# Design review: an antibody Fv against adenovirus E1B small T-antigen

The starting design was an antibody Fv modelled with both chains against a largely helical surface of the E1B protein, small T-antigen, of Human mastadenovirus E. All structures and binding effects described here were computed, and none was measured.

Target sequence: MEIWTVLEDFHKTRQLLENASNGVSHLWRFCFGGDLAKLVYRAKQDYREQFEDILRECPSLFDALNLGHQSHFNQRISRALDFTTPGRTTAAVAFFAFIFDKWSQETHFSRDYQLDFLAVALWRTWKCQRLNAIPATCRYSR

Starting design: VH: EVQLQQSGAELVRPGASVKLSCTASGFTLSKYIMHWVKQRPEQGLEWIGRIYSSKGLIRYAPKFQDKATITADTSSNTAYLQLSSLTSEDTAVYYCTRTADGNPTKLDYWGQGTTLTVSS VL: DIQMTQTTSSLSASLGDRVTISCRASQDIFIDVNWYQQKPDGTVKLLIYYASRLQSGVPSRFSGSGSGTDYSLTISNLEQEDIATYFCQQYYGIVYTFGGGTKVEIK

Here is the predicted structure of the unmutated complex.
Amino acid sequence: MEIWTVLEDFHKTRQLLENASNGVSHLWRFCFGGDLAKLVYRAKQDYREQFEDILRECPSLFDALNLGHQSHFNQRISRALDFTTPGRTTAAVAFFAFIFDKWSQETHFSRDYQLDFLAVALWRTWKCQRLNAIPATCRYSR
Amino acid sequence: EVQLQQSGAELVRPGASVKLSCTASGFTLSKYIMHWVKQRPEQGLEWIGRIYSSKGLIRYAPKFQDKATITADTSSNTAYLQLSSLTSEDTAVYYCTRTADGNPTKLDYWGQGTTLTVSS
Amino acid sequence: DIQMTQTTSSLSASLGDRVTISCRASQDIFIDVNWYQQKPDGTVKLLIYYASRLQSGVPSRFSGSGSGTDYSLTISNLEQEDIATYFCQQYYGIVYTFGGGTKVEIK
């Protein structure tokens, strides 16, 4: 299944993030996770240092996550995301899976809430960029 | 059992200030995001703001930025809403609410409400 | 701020009826919508979150749907205990906002 086709559907996007996360064992991912989840997981490991650098430059990111500020989070992250090719899209999804792994270590919020938040944010960002959306549609609300 | 006990009804004059309280039992208030909501019969529900006291994070709706001050006291497990320069527009029921366990976007527990009447 | 509009402020229905309550957002909020029930005594209860997910302990006769700007809450088989006011609420923006409420009454 092509990665862009997965991102059209919120539930498939959520499943892809979960299956690429550290919360799913290597054995389970190998047997049941699917080819895209393996690819996203590999990209998450390959770009770890670059992702760490991006988070270091956004010190208040987890405040937005912990407050449930979807629009605030998207504003802070959206300029780092590139969905123009399948490879760049895979890296973008891998970055969200990396954020999930980090956030789950630093919060008491449920795994379901964390996945829901990040999946909605990823799905929203994809829809906005695919439509060449005008900033007001995807902009941080005042 | 989780409970939010709000202070009793208040009758105050225009121009005065009032401080409403919301005391938590069954949980540690500082571990949750606490919200304040205003309700007038014909205006529905208006979100005033929230406080995440363990993180020092406070946010107000713009309409209430100069009207309301939200604080919390961890030693008494109590959140406060202070309203200043009272007018008849401030006559309402005020609710405190706590977010759901594990999800900060769901307003899961609500206090009984405090009726504020501003009258000359 | 994101405005949430419930155009129907009150509706009357018979026990057993299917009741649908509508809510419209002033901009795309994707699925960042909760639904609340306020009983006549003032008690407030969360029913639906993420537009369509049923809160634990809420009867299955309640359901939510919608995405983008248009959302709805449906009670498939109205019961006496469902007499209440129903509010939609968005949490996409920094400022949470509620719909004006829809009061459900028995004919």

Numbering runs sequentially along each chain. Antibody residues are marked heavy-chain or light-chain, and unmarked residues belong to the target.

The heavy chain covered Asp63, Leu67 and His69, while its CDR-H3 loop lay along Phe109, Ser110 and Tyr113. The light chain met His69 through Ser71 and the helix carrying Val120 and Trp123, forming salt bridges with Asp116 and Arg124.

## Step 1: heavy-chain Y52I and G102W, light-chain F30Q

Heavy-chain Tyr52 grazed Asn66, His108 and Phe109, heavy-chain Gly102 hydrogen-bonded to Ser110 through its backbone, and light-chain Phe30 rested against Trp123 and Arg124. Replacing them with isoleucine, tryptophan and glutamine, respectively, was predicted to weaken binding greatly, so the start remained the baseline.

No reliable pose emerged. Crowding near Ser110 or lost aromatic packing could have been responsible, but the changes could not be separated.

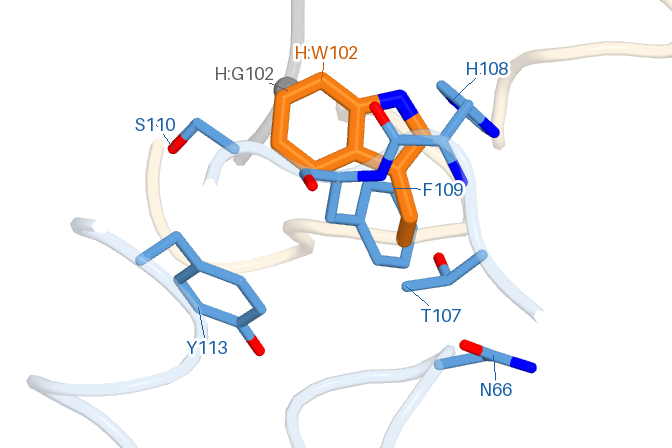
Heavy-chain G102W laid onto the starting pose, with the old residue gray, the new one orange, and target residues including His108, Phe109 and Ser110 blue. Here and below, any dashes link polar atoms that lie close in one sampled model; the text goes by what most predictions agree on, which may be fewer bonds.

## Step 2: light-chain D32L, A51T and Y96W

Light-chain Asp32 formed a salt bridge with Arg124, light-chain Ala51 had no persistent contact, and light-chain Tyr96 brushed Leu67. With leucine, threonine and tryptophan in their places, the design was a much better predicted binder and became the baseline.

Of the new residues, only the leucine steadily touched the target, settling against Gln70 and Val120. Nearby, light-chain Asp28 gained a salt bridge with Lys127, and light-chain Tyr92 a hydrogen bond to Arg124. A nonpolar neighbour plausibly suited Val120 better than a charged one, although this step isolated none of the changes.

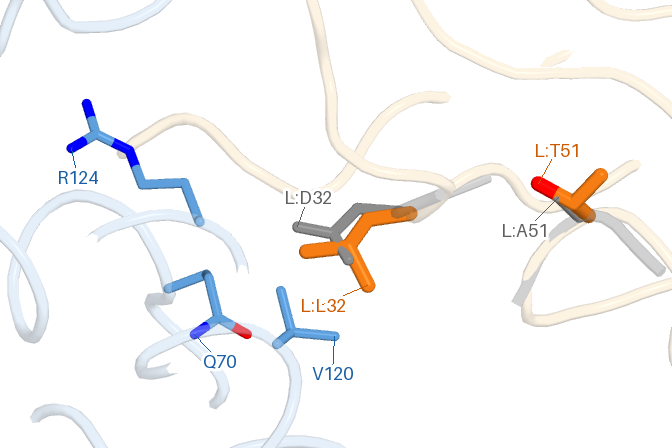
Light-chain D32L and A51T with target Gln70, Val120 and Arg124.

## Step 3: heavy-chain T105A

Heavy-chain Thr105, which leaned on Tyr113, was shortened to alanine. Predicted binding hardly moved, and the baseline was kept. Alanine only skimmed the ring, suggesting that the threonine's packing contributed little.

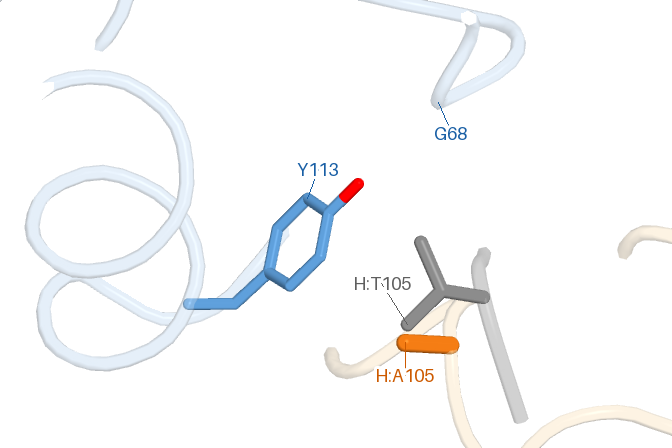
Heavy-chain T105A with target Gly68 and Tyr113.

## Step 4: light-chain R53P

Light-chain Arg53 paired with Asp116 but also sat near the positive charge of Arg14. Proline in its place was expected to hurt binding and was dropped. It made no lasting contact. Losing the salt bridge probably outweighed any relief from repulsion, though proline may also have strained CDR-L2.

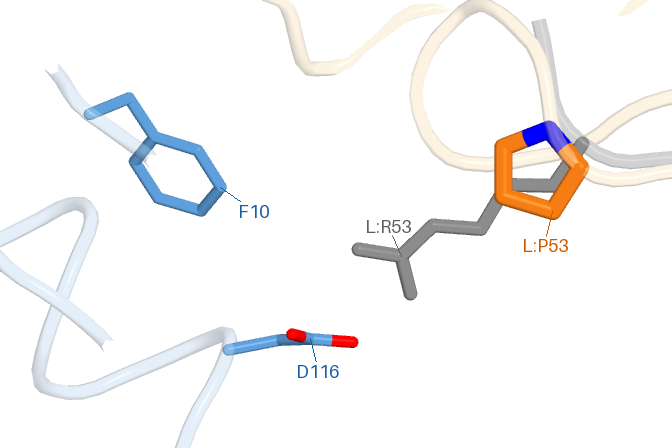
Light-chain R53P with target Phe10 and Asp116.

## Step 5: heavy-chain I33S, light-chain F30N and R53S

Heavy-chain Ile33 touched Leu67, light-chain Phe30 lay against Trp123 and Arg124, and light-chain Arg53 bridged to Asp116. Making all three small and polar was predicted to impair binding severely, and the baseline stood.

Neither serine held on to the target. The asparagine touched and hydrogen-bonded to Arg124 but gave up Trp123. Light-chain Asp28 switched from Lys127 to Arg124, which lost its bond to light-chain Tyr92. The new polar contacts apparently could not repay these combined losses.

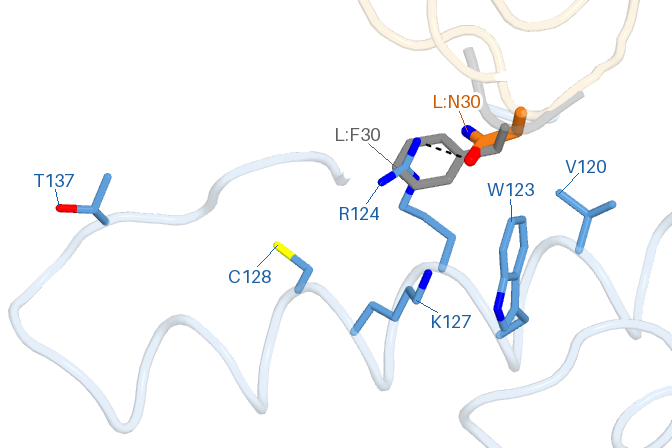
Light-chain F30N with target Trp123, Arg124 and Lys127.

## Step 6: light-chain I94V

Light-chain Ile94 contacted His72 and hydrogen-bonded to Ser71 through its backbone. Valine left predicted binding about the same and was not adopted. Both interactions survived, so isoleucine's extra carbon seemed dispensable.

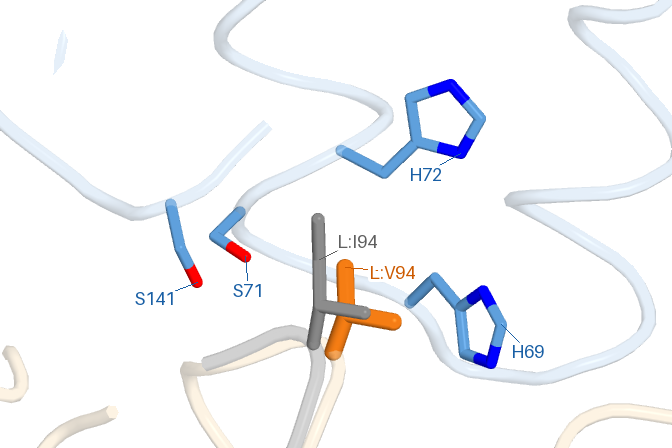
Light-chain I94V with target His69, Ser71 and His72.

## Step 7: light-chain F30L

Light-chain Phe30, lying on Trp123 and Arg124, was changed alone to leucine. The variant was a poorer predicted binder, so phenylalanine stayed.

Leucine reached Val120 and Arg124 but left Trp123. The links from light-chain Asp28 to Lys127 and from light-chain Tyr92 to Arg124 also disappeared. Hydrophobicity alone appeared insufficient: a broad, flat ring probably spanned the tryptophan and arginine better than a branched chain.

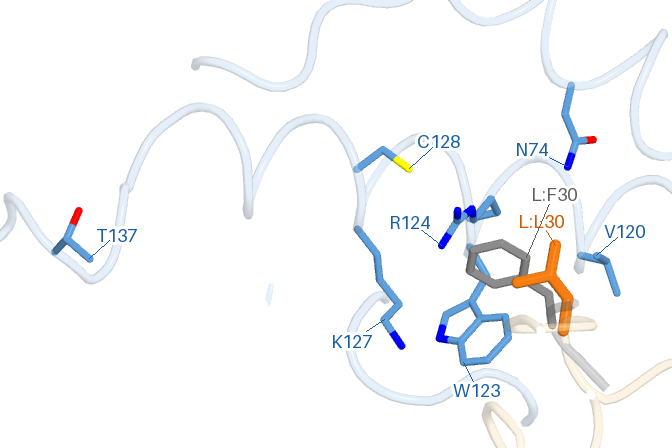
Light-chain F30L with target Val120, Trp123 and Arg124.

## Step 8: light-chain L32Y

Tyrosine replaced light-chain Leu32, which nestled against Gln70 and Val120. This design was expected to be a much weaker binder and was set aside.

Tyrosine kept both contacts and added a hydrogen bond to Gln70, while light-chain Asp28 lost its bridge to Lys127. These contacts did not readily explain so large a drop. The ring may have been too bulky for the space.

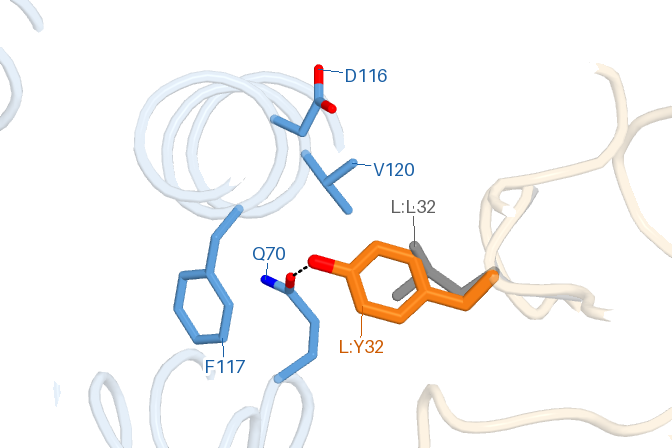
Light-chain L32Y with target Gln70, Phe117 and Val120.

## Step 9: light-chain D28Q

Light-chain Asp28 paired with Lys127 and touched Thr137. Neutral glutamine was predicted to leave binding essentially unchanged, and the baseline was retained. Glutamine had no steady contact, implying that this salt bridge was worth little and that its loss was unlikely to explain the earlier setbacks.

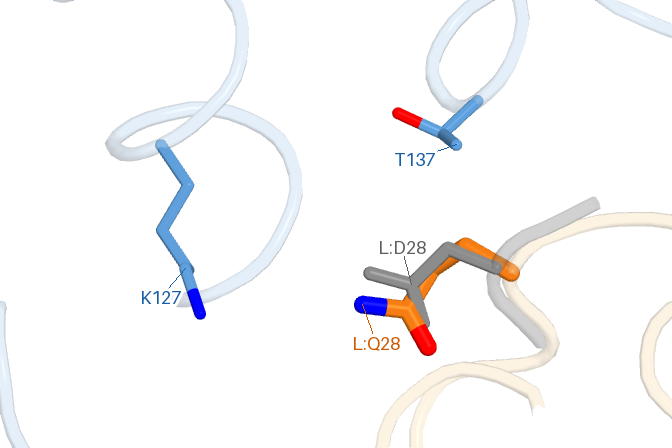
Light-chain D28Q with target Lys127 and Thr137.

## Step 10: light-chain Y92R

Light-chain Tyr92 lay against Gln70 and Ser71, bonded to Ser71 through its backbone, and also hydrogen-bonded to Arg124. Arginine was predicted to weaken binding and was not carried forward.

It kept some hydrogen bonding to Ser71 and reached the backbones of Thr137 and Arg139. However, it abandoned the ring's packing and pressed a positive charge against Arg124, costs that probably exceeded the gains.

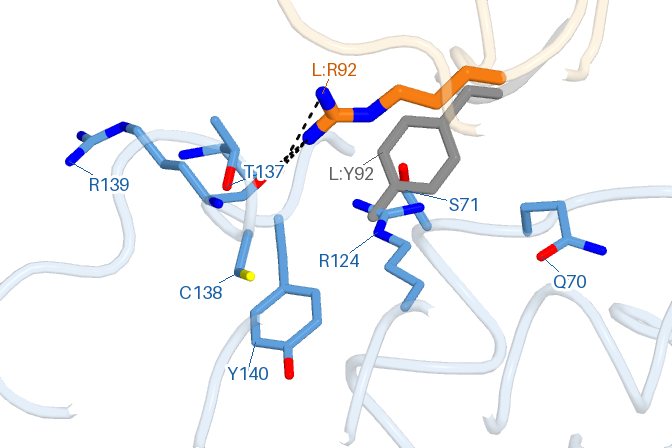
Light-chain Y92R with target Ser71, Arg124, Thr137 and Arg139.

## Step 11: light-chain L32D

Light-chain Leu32, beside Gln70 and Val120, reverted to aspartate while the other step 2 changes remained. The reversal was predicted to impair binding sharply, so leucine was kept.

The pose was too uncertain for contacts to be read. Still, the comparison isolated this position and pointed to leucine as a major source of the step 2 gain. Stripping water from a carboxylate beside Val120 may have cost more than pairing with Arg124 could return.

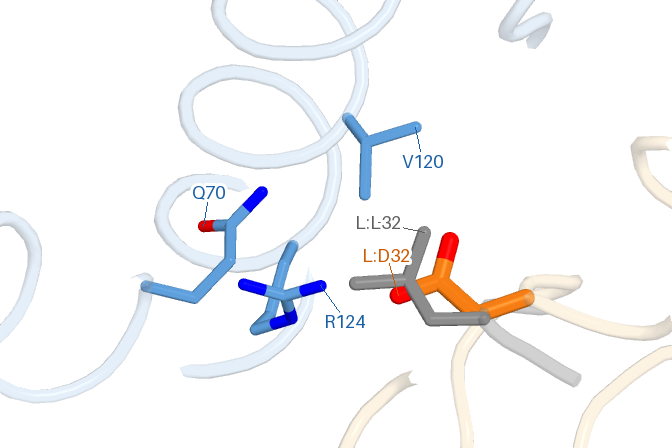
Light-chain L32D with target Gln70, Val120 and Arg124.

## Step 12: heavy-chain R59Y

Heavy-chain Arg59, in glancing contact with His69, became tyrosine. The change was expected neither to help nor to hurt, and it was not kept. The ring sat more fully against His69, and heavy-chain Arg50 gained a hydrogen bond to the Leu67 backbone, but these additions apparently brought little net benefit.

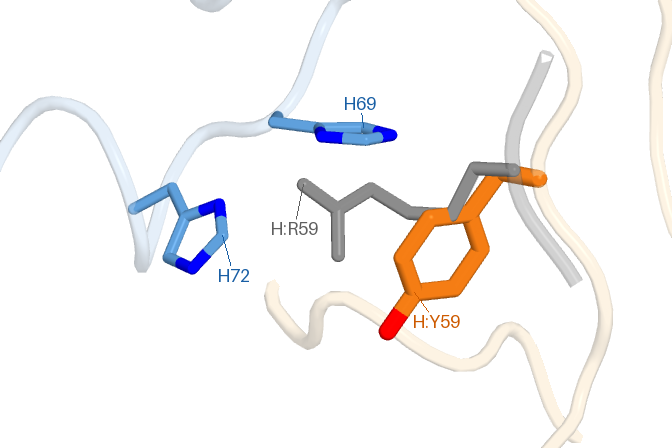
Heavy-chain R59Y with target His69 and His72.

## Step 13: heavy-chain I33W

Heavy-chain Ile33, resting on Leu67, was enlarged to tryptophan. The variant was a comparable predicted binder, leaving the baseline in place. Tryptophan met the same leucine and found no new partner, so the site seemed to tolerate bulk without rewarding it.

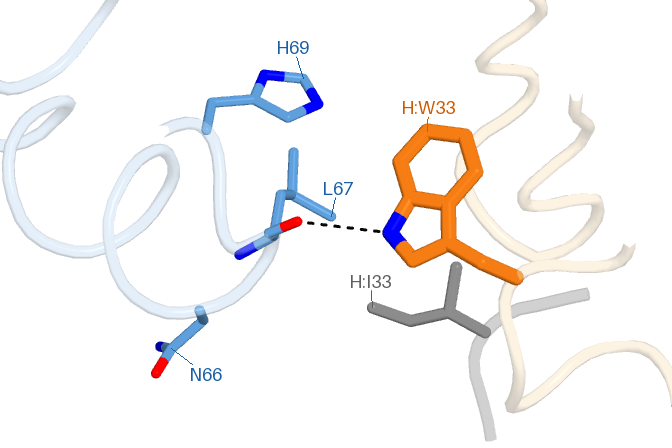
Heavy-chain I33W with target Asn66, Leu67 and His69.

## Step 14: light-chain D28G

Glycine removed the side chain with which light-chain Asp28 engaged Lys127 and Thr137. Predicted binding stayed level, and the baseline held. Only a faint contact with Tyr140 was seen, supporting the inference that the aspartate was optional, perhaps because water competed for its salt bridge.

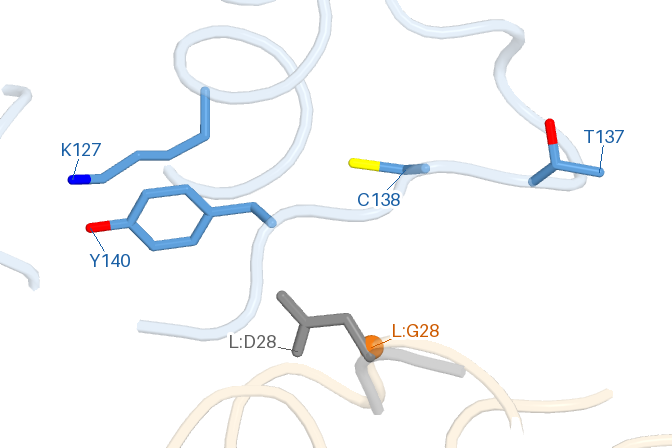
Light-chain D28G with target Lys127, Thr137 and Tyr140.

## Step 15: light-chain F30W, I31V and I94Y

Light-chain Phe30 contacted Trp123 and Arg124, light-chain Ile31 touched Phe10 and Trp123, and light-chain Ile94 met Ser71 and His72. Substituting tryptophan, valine and tyrosine made no appreciable difference to predicted binding, and none was adopted.

Tryptophan preserved the phenylalanine's contacts, valine lost steady contact, and tyrosine traded His72 for His69 while keeping the backbone bond to Ser71. Heavy-chain Arg50 and Arg59 gained contacts with Leu67, and the Lys127 bridge vanished. This fitted an aromatic preference at light-chain position 30, although gains and losses may have cancelled.

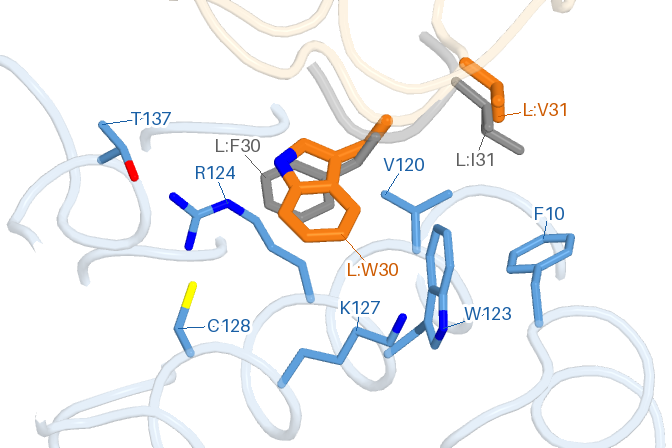
Light-chain F30W and I31V with target Phe10, Trp123 and Arg124.

## Step 16: heavy-chain G102E

Heavy-chain Gly102, whose backbone hydrogen-bonded to Ser110, became glutamate. The change was predicted to strengthen binding and entered the baseline.

Glutamate preserved the backbone bonding and added packing against Ser110, while the backbone of heavy-chain Asp101 gained a hydrogen bond to His108. No salt bridge appeared, so the benefit may have come from a closer fit or a less flexible CDR-H3 rather than from charge.

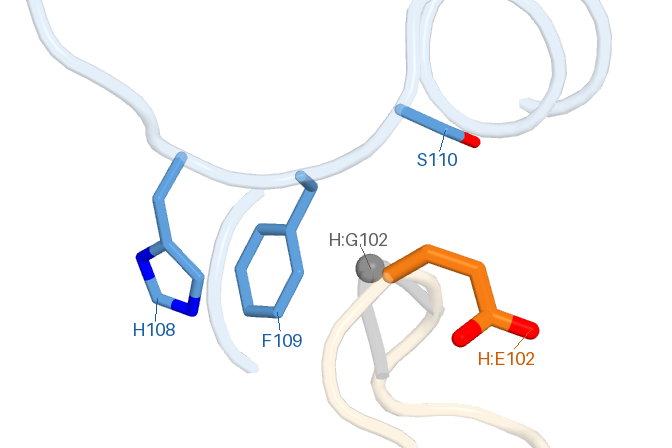
Heavy-chain G102E with target His108, Phe109 and Ser110.

## The resulting design

The step 16 design was the best overall and a much better predicted binder than the start, with a confidently modelled interface. It carried light-chain D32L, A51T and Y96W together with heavy-chain G102E.

Final design: VH: EVQLQQSGAELVRPGASVKLSCTASGFTLSKYIMHWVKQRPEQGLEWIGRIYSSKGLIRYAPKFQDKATITADTSSNTAYLQLSSLTSEDTAVYYCTRTADENPTKLDYWGQGTTLTVSS VL: DIQMTQTTSSLSASLGDRVTISCRASQDIFILVNWYQQKPDGTVKLLIYYTSRLQSGVPSRFSGSGSGTDYSLTISNLEQEDIATYFCQQYYGIVWTFGGGTKVEIK

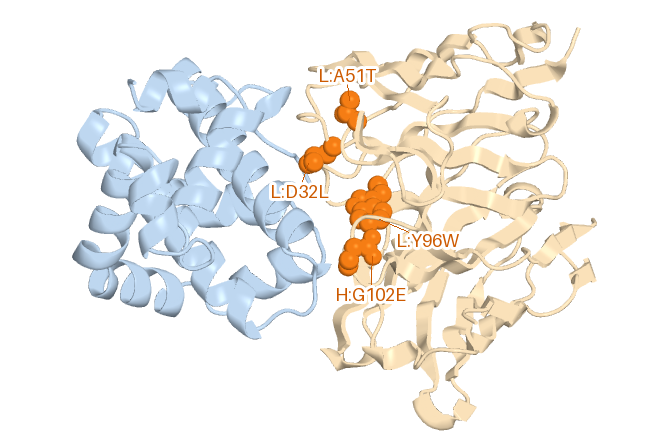
The final complex, with the target pale blue, the antibody pale orange, and side chains that differ from the start as orange spheres.

## What this target wants from a binder

The predictions most clearly favored well-fitted light-chain packing around Gln70, Val120, Trp123 and Arg124. Light-chain position 32 preferred medium-sized, nonpolar leucine, and light-chain position 30 an aromatic ring reaching Trp123. Light-chain Tyr92 beside Ser71 was worth keeping, as was light-chain Arg53 opposite Asp116, although only proline was tried alone there.

On the heavy-chain side, the predictions favored backbone pairing with Ser110, with glutamate preferred to glycine at position 102. Tryptophan there appeared only in an unfavorable combination. Either large hydrophobic residue served at heavy-chain position 33 against Leu67, and light-chain positions 28 and 94 and heavy-chain positions 59 and 105 tolerated the substitutions tried.

The predictions argued against aspartate or tyrosine at light-chain position 32, removing the ring that met Trp123, proline opposite Asp116, and positive charge beside Arg124. Extra hydrogen bonds did not rescue predicted binding where a side chain's shape or charge seemed ill suited to the site.